# Designing a minibinder for an Endozoicomonas atrinae prephenate dehydratase domain-containing protein

The target is a prephenate dehydratase domain-containing protein from Endozoicomonas atrinae.

Target sequence: MSPYANLKVAHGVKLYGDGNNLELNFCGSPLNTFYQAEQNEAEAFVALRNDLVKGNLIDATVQACKVFQIRKVSAVVRLPITMCLLRTAEATAENIPLRKISSHPAALAQITGWKDKKNLIEIEDPAGTSEAARKLATNLLSNDTGAIGSAFLATLYPDLVIAEEQIQDSKDNTTLFGQLTVSRRESPVSDADARRELEATIEIAEHHLGGAFSCFI

Starting binder sequence: GKIFLSGSEGMVNRVKLSDSDNDDDIDDTPVKLSEENMESLNAFLNILIYKVLLSGSPKREKKLRRFQARFMPKEEIDKMWDDVERVVERELQ

Structure prediction before any mutation:
């Protein structure tokens, strides 16, 4: 993880809010997140872009932007997308050869260089990287299997260890998150308009944040 | 202030970052989050750590680290703080 690429924030010298008390509310979709943020006169924090998806914009956030307009971007955070090989602690201790890998199809598609000529059996899990890791951790996958996903999966499933780090094809891929103030539009806009506005908002925010002030849209 | 994050619904987590010595309201119960909620939290924690470092408050740092301990092991906390410290130091030079 590169600390220099991960964080661009407004350079305010004060912490959030009155008395520095924060309430973190996980709202499911970006649409509900925007609704709750506006209803509570608060900010929303959502993923905006992921370099691994076609078009790069997060579709669920685009759908929310059809209904809500972004009024202000207070911060953006860029996190590297990293992929690790996760194995059971037992497999690692016993040097069980790797024969299979399991993950979401999109994650498996991002490790083509690493998996080349390894002759691994690929077990796609459409439910996601976390589900593949869960199955491995609970012995629903054999110990000659590795799960492919983020390093945080070893925190979620303590029976798993990180056997190899940074196996993704490109080390420059990131997920971009934004801290946003939003308001409901008078009328929804088209998918194309929402995408165009979100892309423009991201470009402005990334250009201007890192100074002393929030970016206004 | 309130921050609303995308991720699985139903979890409300309070963080107290004041300089006060009152720790009575701090909840240390470990919390297991979905991968999606952890990703969002990790991203947002970068913002919080950045702002706490700029504040220069050891009490706020202690409280935020204590909050992080509900979700992640110490070595991950230390790494995250080290990473954000490098950003802050570079920006203040």
């Amino acid at each position: 993880m590169s600390p220099y690429a991960n964080l661009k924030v407004a350079h305010g010298v004060k912490l959030y809010g009155d008395g520095n008390n924060l309430e973190l509310n996980f709202c499911g979709s970006p649409l509900n997140t925007f609704y709750q943020a506006e209803q509570n006169e608060a900010e929303a924090f959502v993923a905006l872009r992921n370099d691994l998806v076609k078009g790069n914009l997060i579709d669920a956030t685009v759908q929310a932007c059809k209904v809500f307009q972004i009024r202000k971007v207070s911060a953006v955070v860029r996190l590297p997308i990293t992929m690790c090989l996760l194995r059971t602690a037992e497999a690692t201790a016993e040097n069980i050869p790797l024969r299979k890998i399991s993950s979401h199809p999109a994650a498996l598609a991002q490790i083509t260089g690493w998996k080349d000529k390894k002759n691994l059996i690929e077990i796609e899990d459409p439910a996601g990287t976390s589900e593949a890791a869960r199955k491995l951790a609970t012995n629903l996958l054999s110990n000659d299997t590795g799960a492919i996903g983020s390093a945080f999966l070893a925190t979620l499933y303590p029976d798993l260890v990180i056997a190899e780090e940074q196996i993704q094809d490109s080390k420059d891929n990131t997920t971009l998150f934004g801290q946003l103030t939003v308001s409901r539009r008078e009328s929804p806009v088209s998918d194309a308009d929402a995408r165009r506005e979100l892309e423009a908002t991201i470009e402005i925010a990334e250009h201007h944040l890192g100074g002393a002030f929030s970016c206004f849209i | 202030g309130k921050i609303f994050l995308s991720g699985s619904e139903g979890m409300v987590n309070r963080v107290k970052l004041s300089d006060s010595d009152n720790d009575d309201d701090i909840d240390d119960t470990p919390v297991k989050l979905s991968e999606e909620n952890m990703e969002s939290l990790n991203a947002f924690l970068n913002i919080l750590i950045y702002k706490v470092l700029l504040s220069g408050s050891p009490k706020r740092e202690k409280k935020l680290r204590r909050f992080q301990a509900r979700f992640m092991p110490k070595e991950e906390i230390d790494k995250m703080w080290d990473d954000v410290e490098r950003v802050v130091e570079r920006e203040l030079q």

All structures and binding outcomes here are computed predictions, and none has been measured in an assay.

## The first helix and the loop between the strands

Trial 1. After S40->I, the binder is predicted to gain affinity over the starting design. In the binder's first helix, the small, polar serine only grazes the target's F26, F45 and F177, whereas isoleucine rests against all of them. A larger nonpolar side chain probably fills this aromatic patch better. The variant becomes the reference, meaning the best design so far, on which the next trial is built.

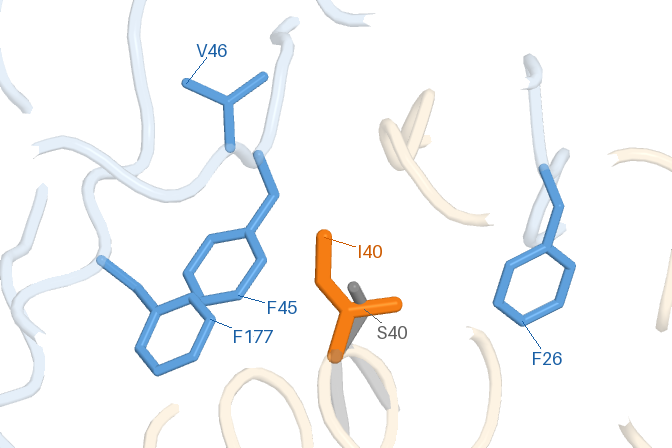
S40->I beside target F26, F45, V46 and F177, with the old side chain gray, the new one orange and target residues blue. Each close-up shows one of several predicted models, with close polar atoms joined by dashes; only those that persist from model to model count as bonds in the text.

Trial 2. Carrying G7->I and E91->D, the modelled complex appears less stable than the reference. In the loop after the binder's first strand, G7 makes a backbone hydrogen bond to target G28, and isoleucine trades it for contact with target F26. Binder G1 also loses its backbone bonds to target N21 and E23. Position 91, in the third helix, hardly reaches the target with either acid. A branched residue may strain a loop that suits glycine, but the substitutions are not tested separately. Both are discarded.

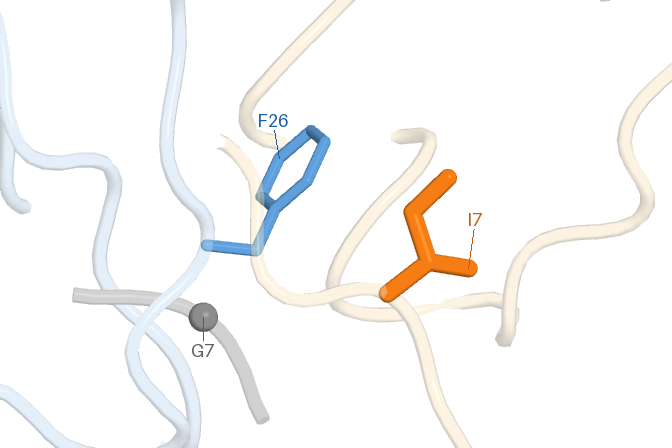
G7->I near target F26, with the old binder laid onto the new pose.

Trial 3. The N42->T variant, set against the reference, is predicted to be an equivalent binder. Asparagine in the binder's first helix lies against target F152, while threonine gives up that contact and just brushes target L79. Neither small polar residue seems to draw much from these hydrophobic neighbors. The reference keeps N42.

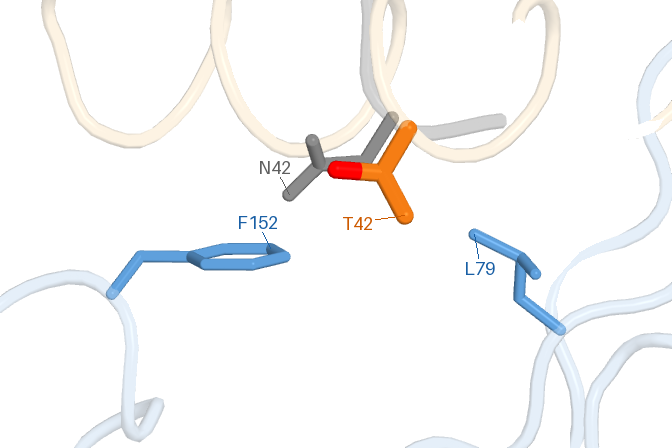
N42->T with target L79 and F152.

## The second strand

Trial 4. The sequence containing M11->K is predicted to bind the target more tightly. Methionine in the binder's second strand has no persistent contact with the target, and lysine only skims target L24. Elsewhere, binder I3, L5 and V12 pick up contacts with target E43, L24 and E23, respectively, while some hydrogen bonds disappear. Lysine may suit an exposed position better, but the contacts do not clearly explain the gain. K11 joins the reference.

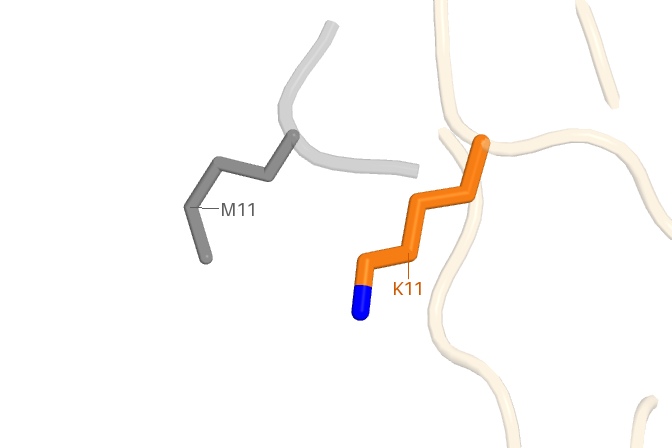
M11->K, with the old binder laid onto the new pose and no target residue close enough to draw.

Trial 5. With N13->L, predicted binding goes up. The binder's asparagine pairs with target L24 through the backbone. Leucine keeps that hydrogen bond and adds side-chain contact with target L24 and F26. Binder K11 and L41 now meet target F26 too, K11 with a backbone bond. The likely benefit is that leucine covers the greasy face of the target's strand while preserving the pairing. L13 is carried forward.

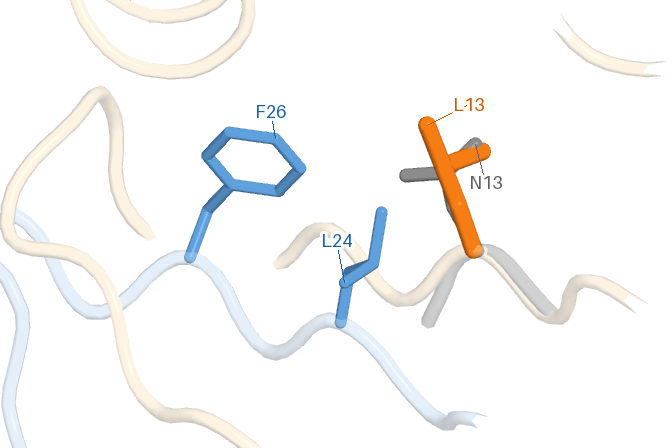
N13->L alongside target L24 and F26.

## The first helix near target F152

Trial 6. Here E35->L and N42->F together raise predicted binding. In the binder's first helix, E35 hydrogen-bonds to target T129 and touches L153. Leucine gives up the bond but nestles among target S130, F152, L153 and L156. Binder N42 has no lasting contact in this reference, whereas phenylalanine reaches target L79 and F152.

Both substitutions bring nonpolar side chains to a largely nonpolar surface, which plausibly outweighs the lost hydrogen bond. Neither can be credited alone, and both enter the reference.

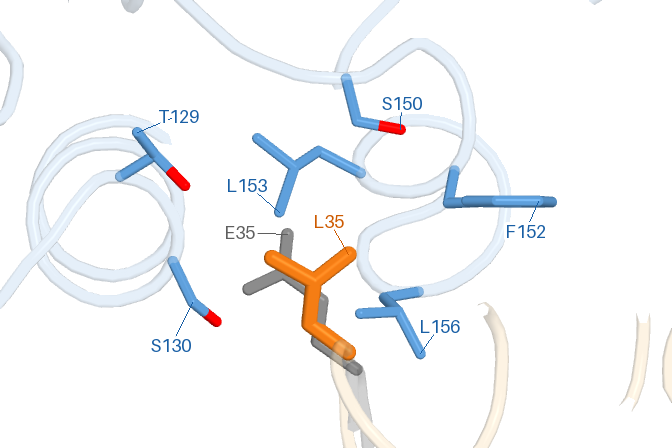
E35->L among target T129, S130, S150, F152, L153 and L156.

Trial 7. After G10->Y and F42->W, the binder is expected to match the reference in affinity. Binder G10, a loop residue, scarcely meets target F26, while tyrosine lies against target C27 and hydrogen-bonds to N32. At binder position 42, tryptophan retains contact with target F152 but loses L79. A gain and a loss may cancel, or both changes may matter little. Neither is kept.

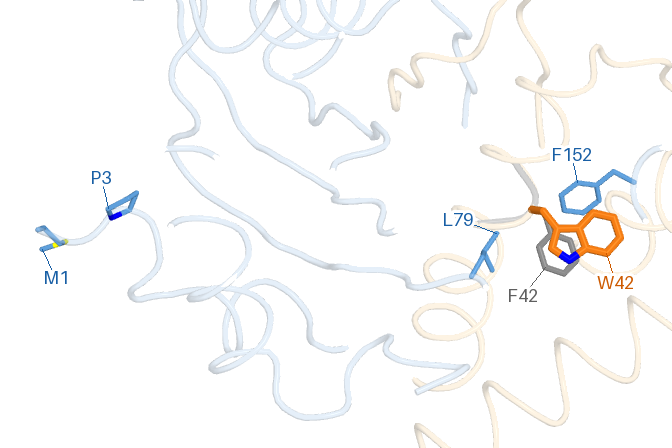
F42->W with target M1, P3, L79 and F152.

## The first strand and the margins of the interface

Trial 8. Carrying F4->T and G10->N, the modelled complex appears as stable as the reference. In the binder's first strand, F4 spreads across target N25, C27, Q36, A37, N40 and A42. Threonine covers less, but adds hydrogen bonds to the backbone of target T33 and E43 and preserves the main-chain pairing with E43 and F45. Binder N10 gains contact with target C27. These additions may compensate for the missing ring. The reference is unchanged.

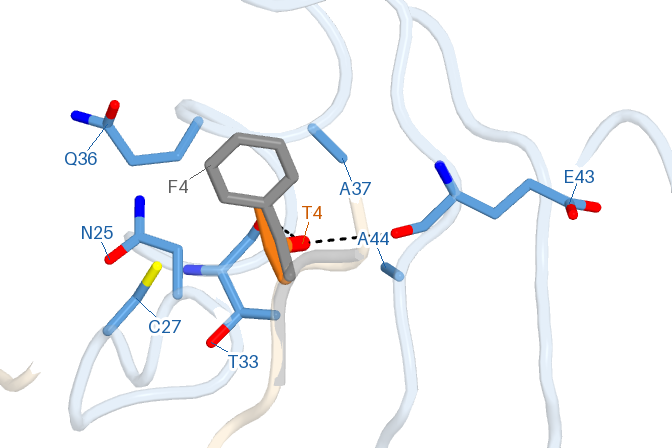
F4->T amid target N25, C27, T33, Q36, A37, E43 and A44.

Trial 9. The D83->Y variant is predicted to bind about as strongly as the reference. Aspartate in the binder's third helix makes only glancing contact with target Y4. Tyrosine leans on target Y4 and A5 and hydrogen-bonds to the backbone of A5 and L7. These contacts near the target's N-terminus may be too exposed or mobile to help, and D83 stays.

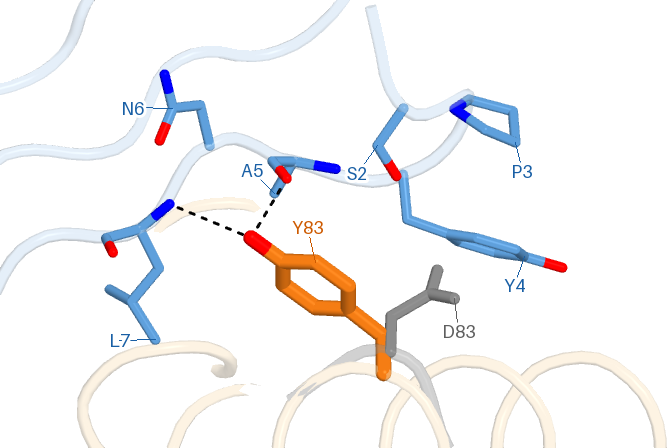
D83->Y beside target S2, P3, Y4, A5, N6 and L7.

Trial 10. The sequence containing K16->Y and E76->K is predicted to bind with essentially unchanged tightness. Binder K16, in the second strand, lightly touches target N20 and N21, and tyrosine settles against N21. In the binder's third helix, E76 grazes target T155, whereas lysine contacts F152. Binder K11 meanwhile loses its packing against target F26. The added contacts bring no net benefit, and the pair is set aside.

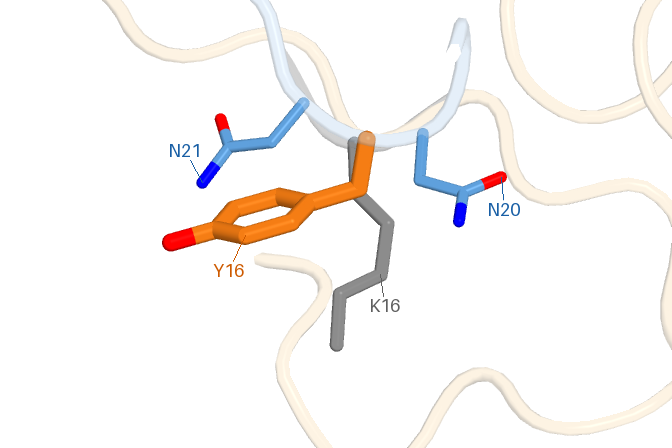
K16->Y next to target N20 and N21.

## The first helix and neighboring surfaces

Trial 11. With L35->F, predicted binding goes down. Phenylalanine touches the same target residues as the binder's leucine, S130, F152, L153 and L156, and adds S150. However, binder E39, a turn along the helix, loses contact with target F177, and binder K2 and S18 lose hydrogen bonds. The rigid ring may be too bulky for this site and disturb how the binder sits. The reference retains L35.

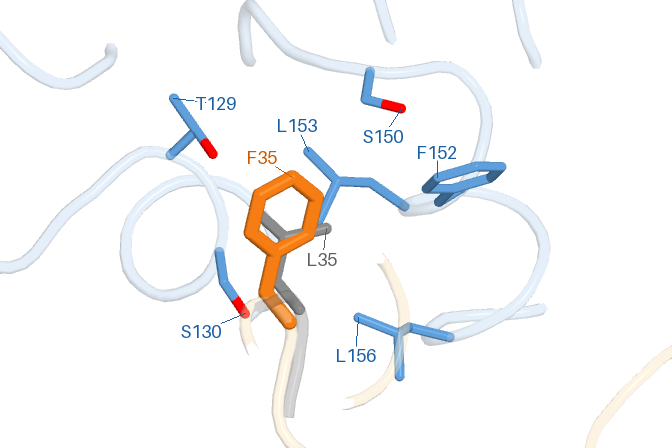
L35->F among target T129, S130, S150, F152, L153 and L156.

Trial 12. Here K16->N and N37->D keep predicted binding steady. Like lysine, asparagine at binder position 16 only skirts the target around N20 and N21. In the first helix, aspartate preserves the contact of binder N37 with target F26, as its similar shape would suggest. Binder K2 gains a salt bridge to target E23, while binder L17 and S18 lose backbone bonds to target N20. Neither substitution is adopted.

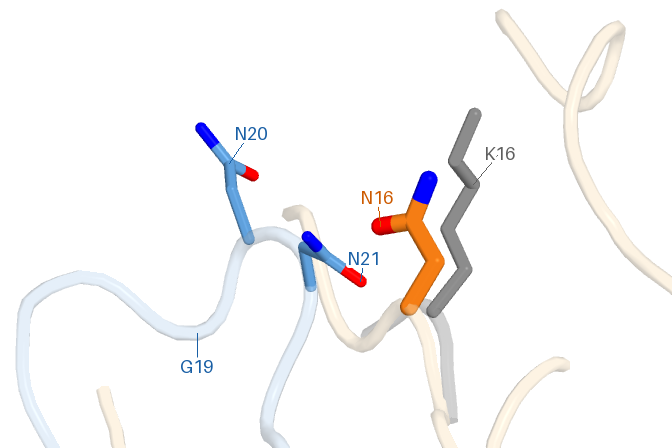
K16->N near target G19, N20 and N21.

Trial 13. After D83->N, the binder shows predicted parity in affinity with the reference. Asparagine sits closer against target Y4 than aspartate does and hydrogen-bonds to the backbone of target A5. Acid, amide and aromatic ring all fare alike at binder position 83, which suggests that it contributes little. D83 remains.

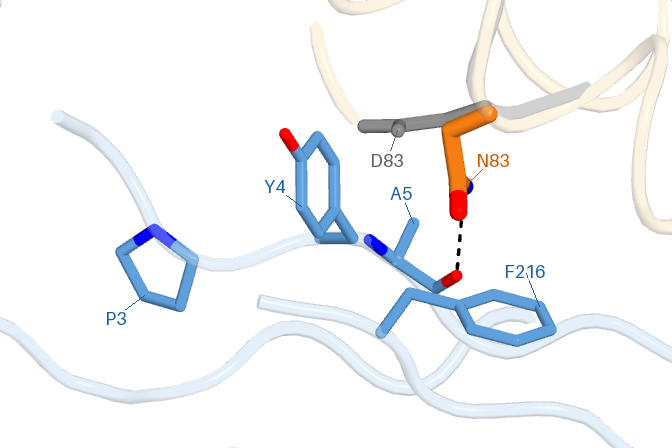
D83->N with target P3, Y4, A5 and F216.

Trial 14. Carrying I47->V, the complex appears about as stable as the reference in the prediction. Isoleucine in the binder's first helix contacts target F45, A75, V77 and Q179, while the shorter valine keeps only A75. The contacts do not explain why this costs so little, though valine does preserve the branched, nonpolar character of the position. The reference keeps I47.

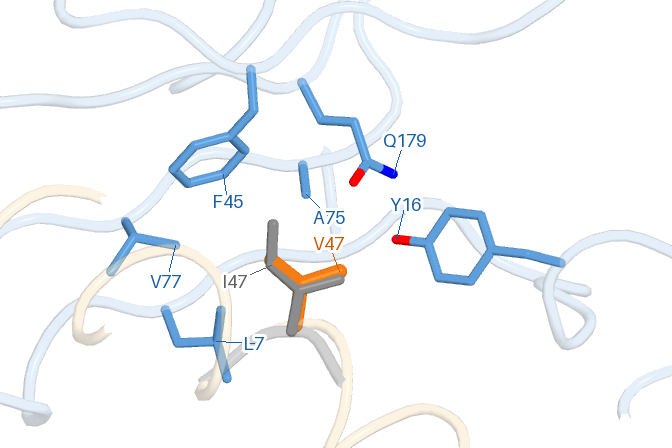
I47->V surrounded by target L7, Y16, F45, A75, V77 and Q179.

## The third helix and the first strand

Trial 15. The R90->E variant, set against the reference, is an equivalent binder by prediction. Arginine in the binder's third helix just reaches target F213, S214 and C215, and glutamate makes no sustained contact. Tolerance of a charge reversal suggests that this position mostly faces solvent. The substitution is not retained.

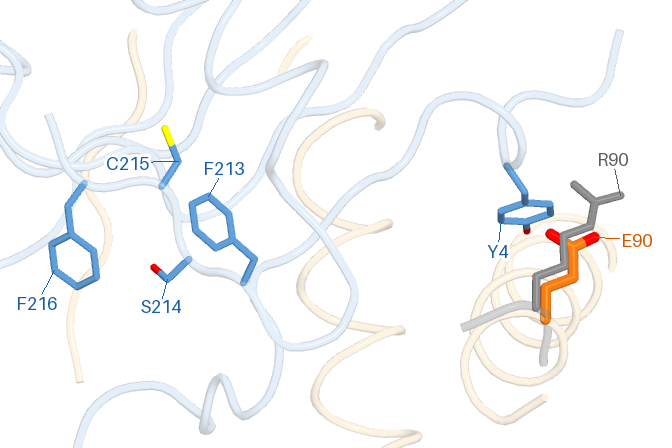
R90->E near target Y4, F213, S214, C215 and F216.

Trial 16. The sequence containing L5->K is predicted to bind more loosely. Leucine in the binder's first strand fits against target L24, F26 and F45, and its backbone pairs with N25 and C27. Lysine loses all of this and only grazes target Q36. The binder moves to a different position on the target, and its G1 loses the backbone bonds to target N21 and E23. The cost of burying a charge in this hydrophobic patch probably displaces the strand. L5 stays.

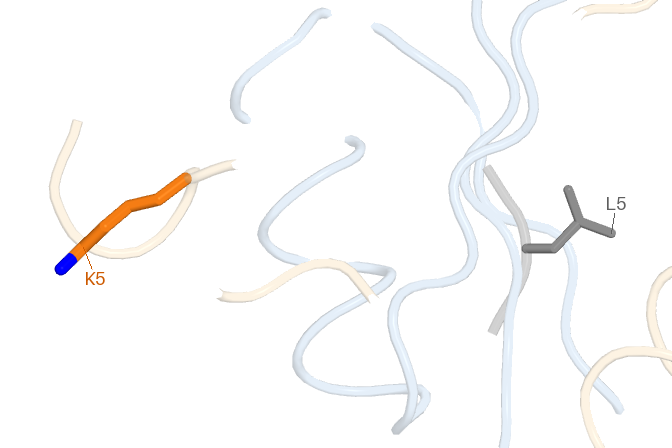
L5->K, with the old binder laid onto the new pose and no target residue close enough to draw.

## What the target asks of a binder

The best design overall comes from trial 6 and carries M11->K, N13->L, E35->L, S40->I and N42->F. It is predicted to bind far better than the starting design, and its interface is modelled with confidence.

Final binder sequence: GKIFLSGSEGKVLRVKLSDSDNDDDIDDTPVKLSLENMEILFAFLNILIYKVLLSGSPKREKKLRRFQARFMPKEEIDKMWDDVERVVERELQ

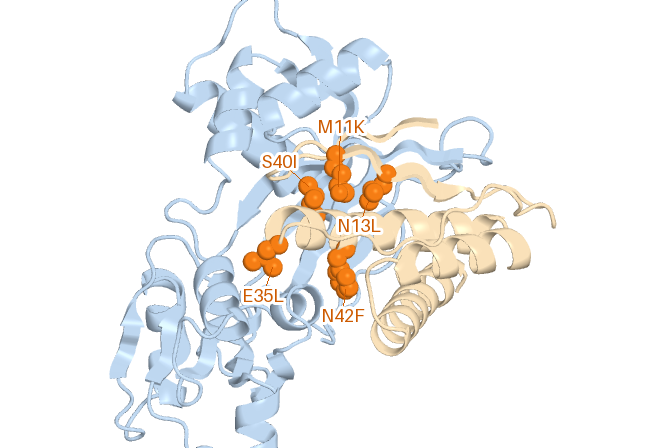
The whole final complex, with the target pale blue, the binder pale orange and side chains that differ from the start as orange spheres.

The predictions favor a binder that pairs its strands with the target's backbone, along N20 to C27 and at E43 and F45, and covers the adjoining hydrophobic surface. Binder L5, L13 and I40 supply aliphatic side chains for the patch formed by target L24, F26, F45 and F177. Binder L35 and F42, favored as a pair, extend that cover to target L79, F152, L153 and L156. Lysine is preferred to methionine at binder position 11, for reasons that remain unclear.

The predictions disfavor lysine at binder position 5 and phenylalanine at 35, which cautions against burying a charge or overfilling a site. Keeping G7 is prudent, although its replacement is tested only alongside another substitution. Binder positions 47, 83 and 90 tolerate the changes tried, as do 4, 10, 16, 37 and 76 in paired trials. Extra contacts at the margins bring no clear predicted gain, so the better prospect is a well-fitting nonpolar side chain on the hydrophobic patches, with the strand pairing left intact.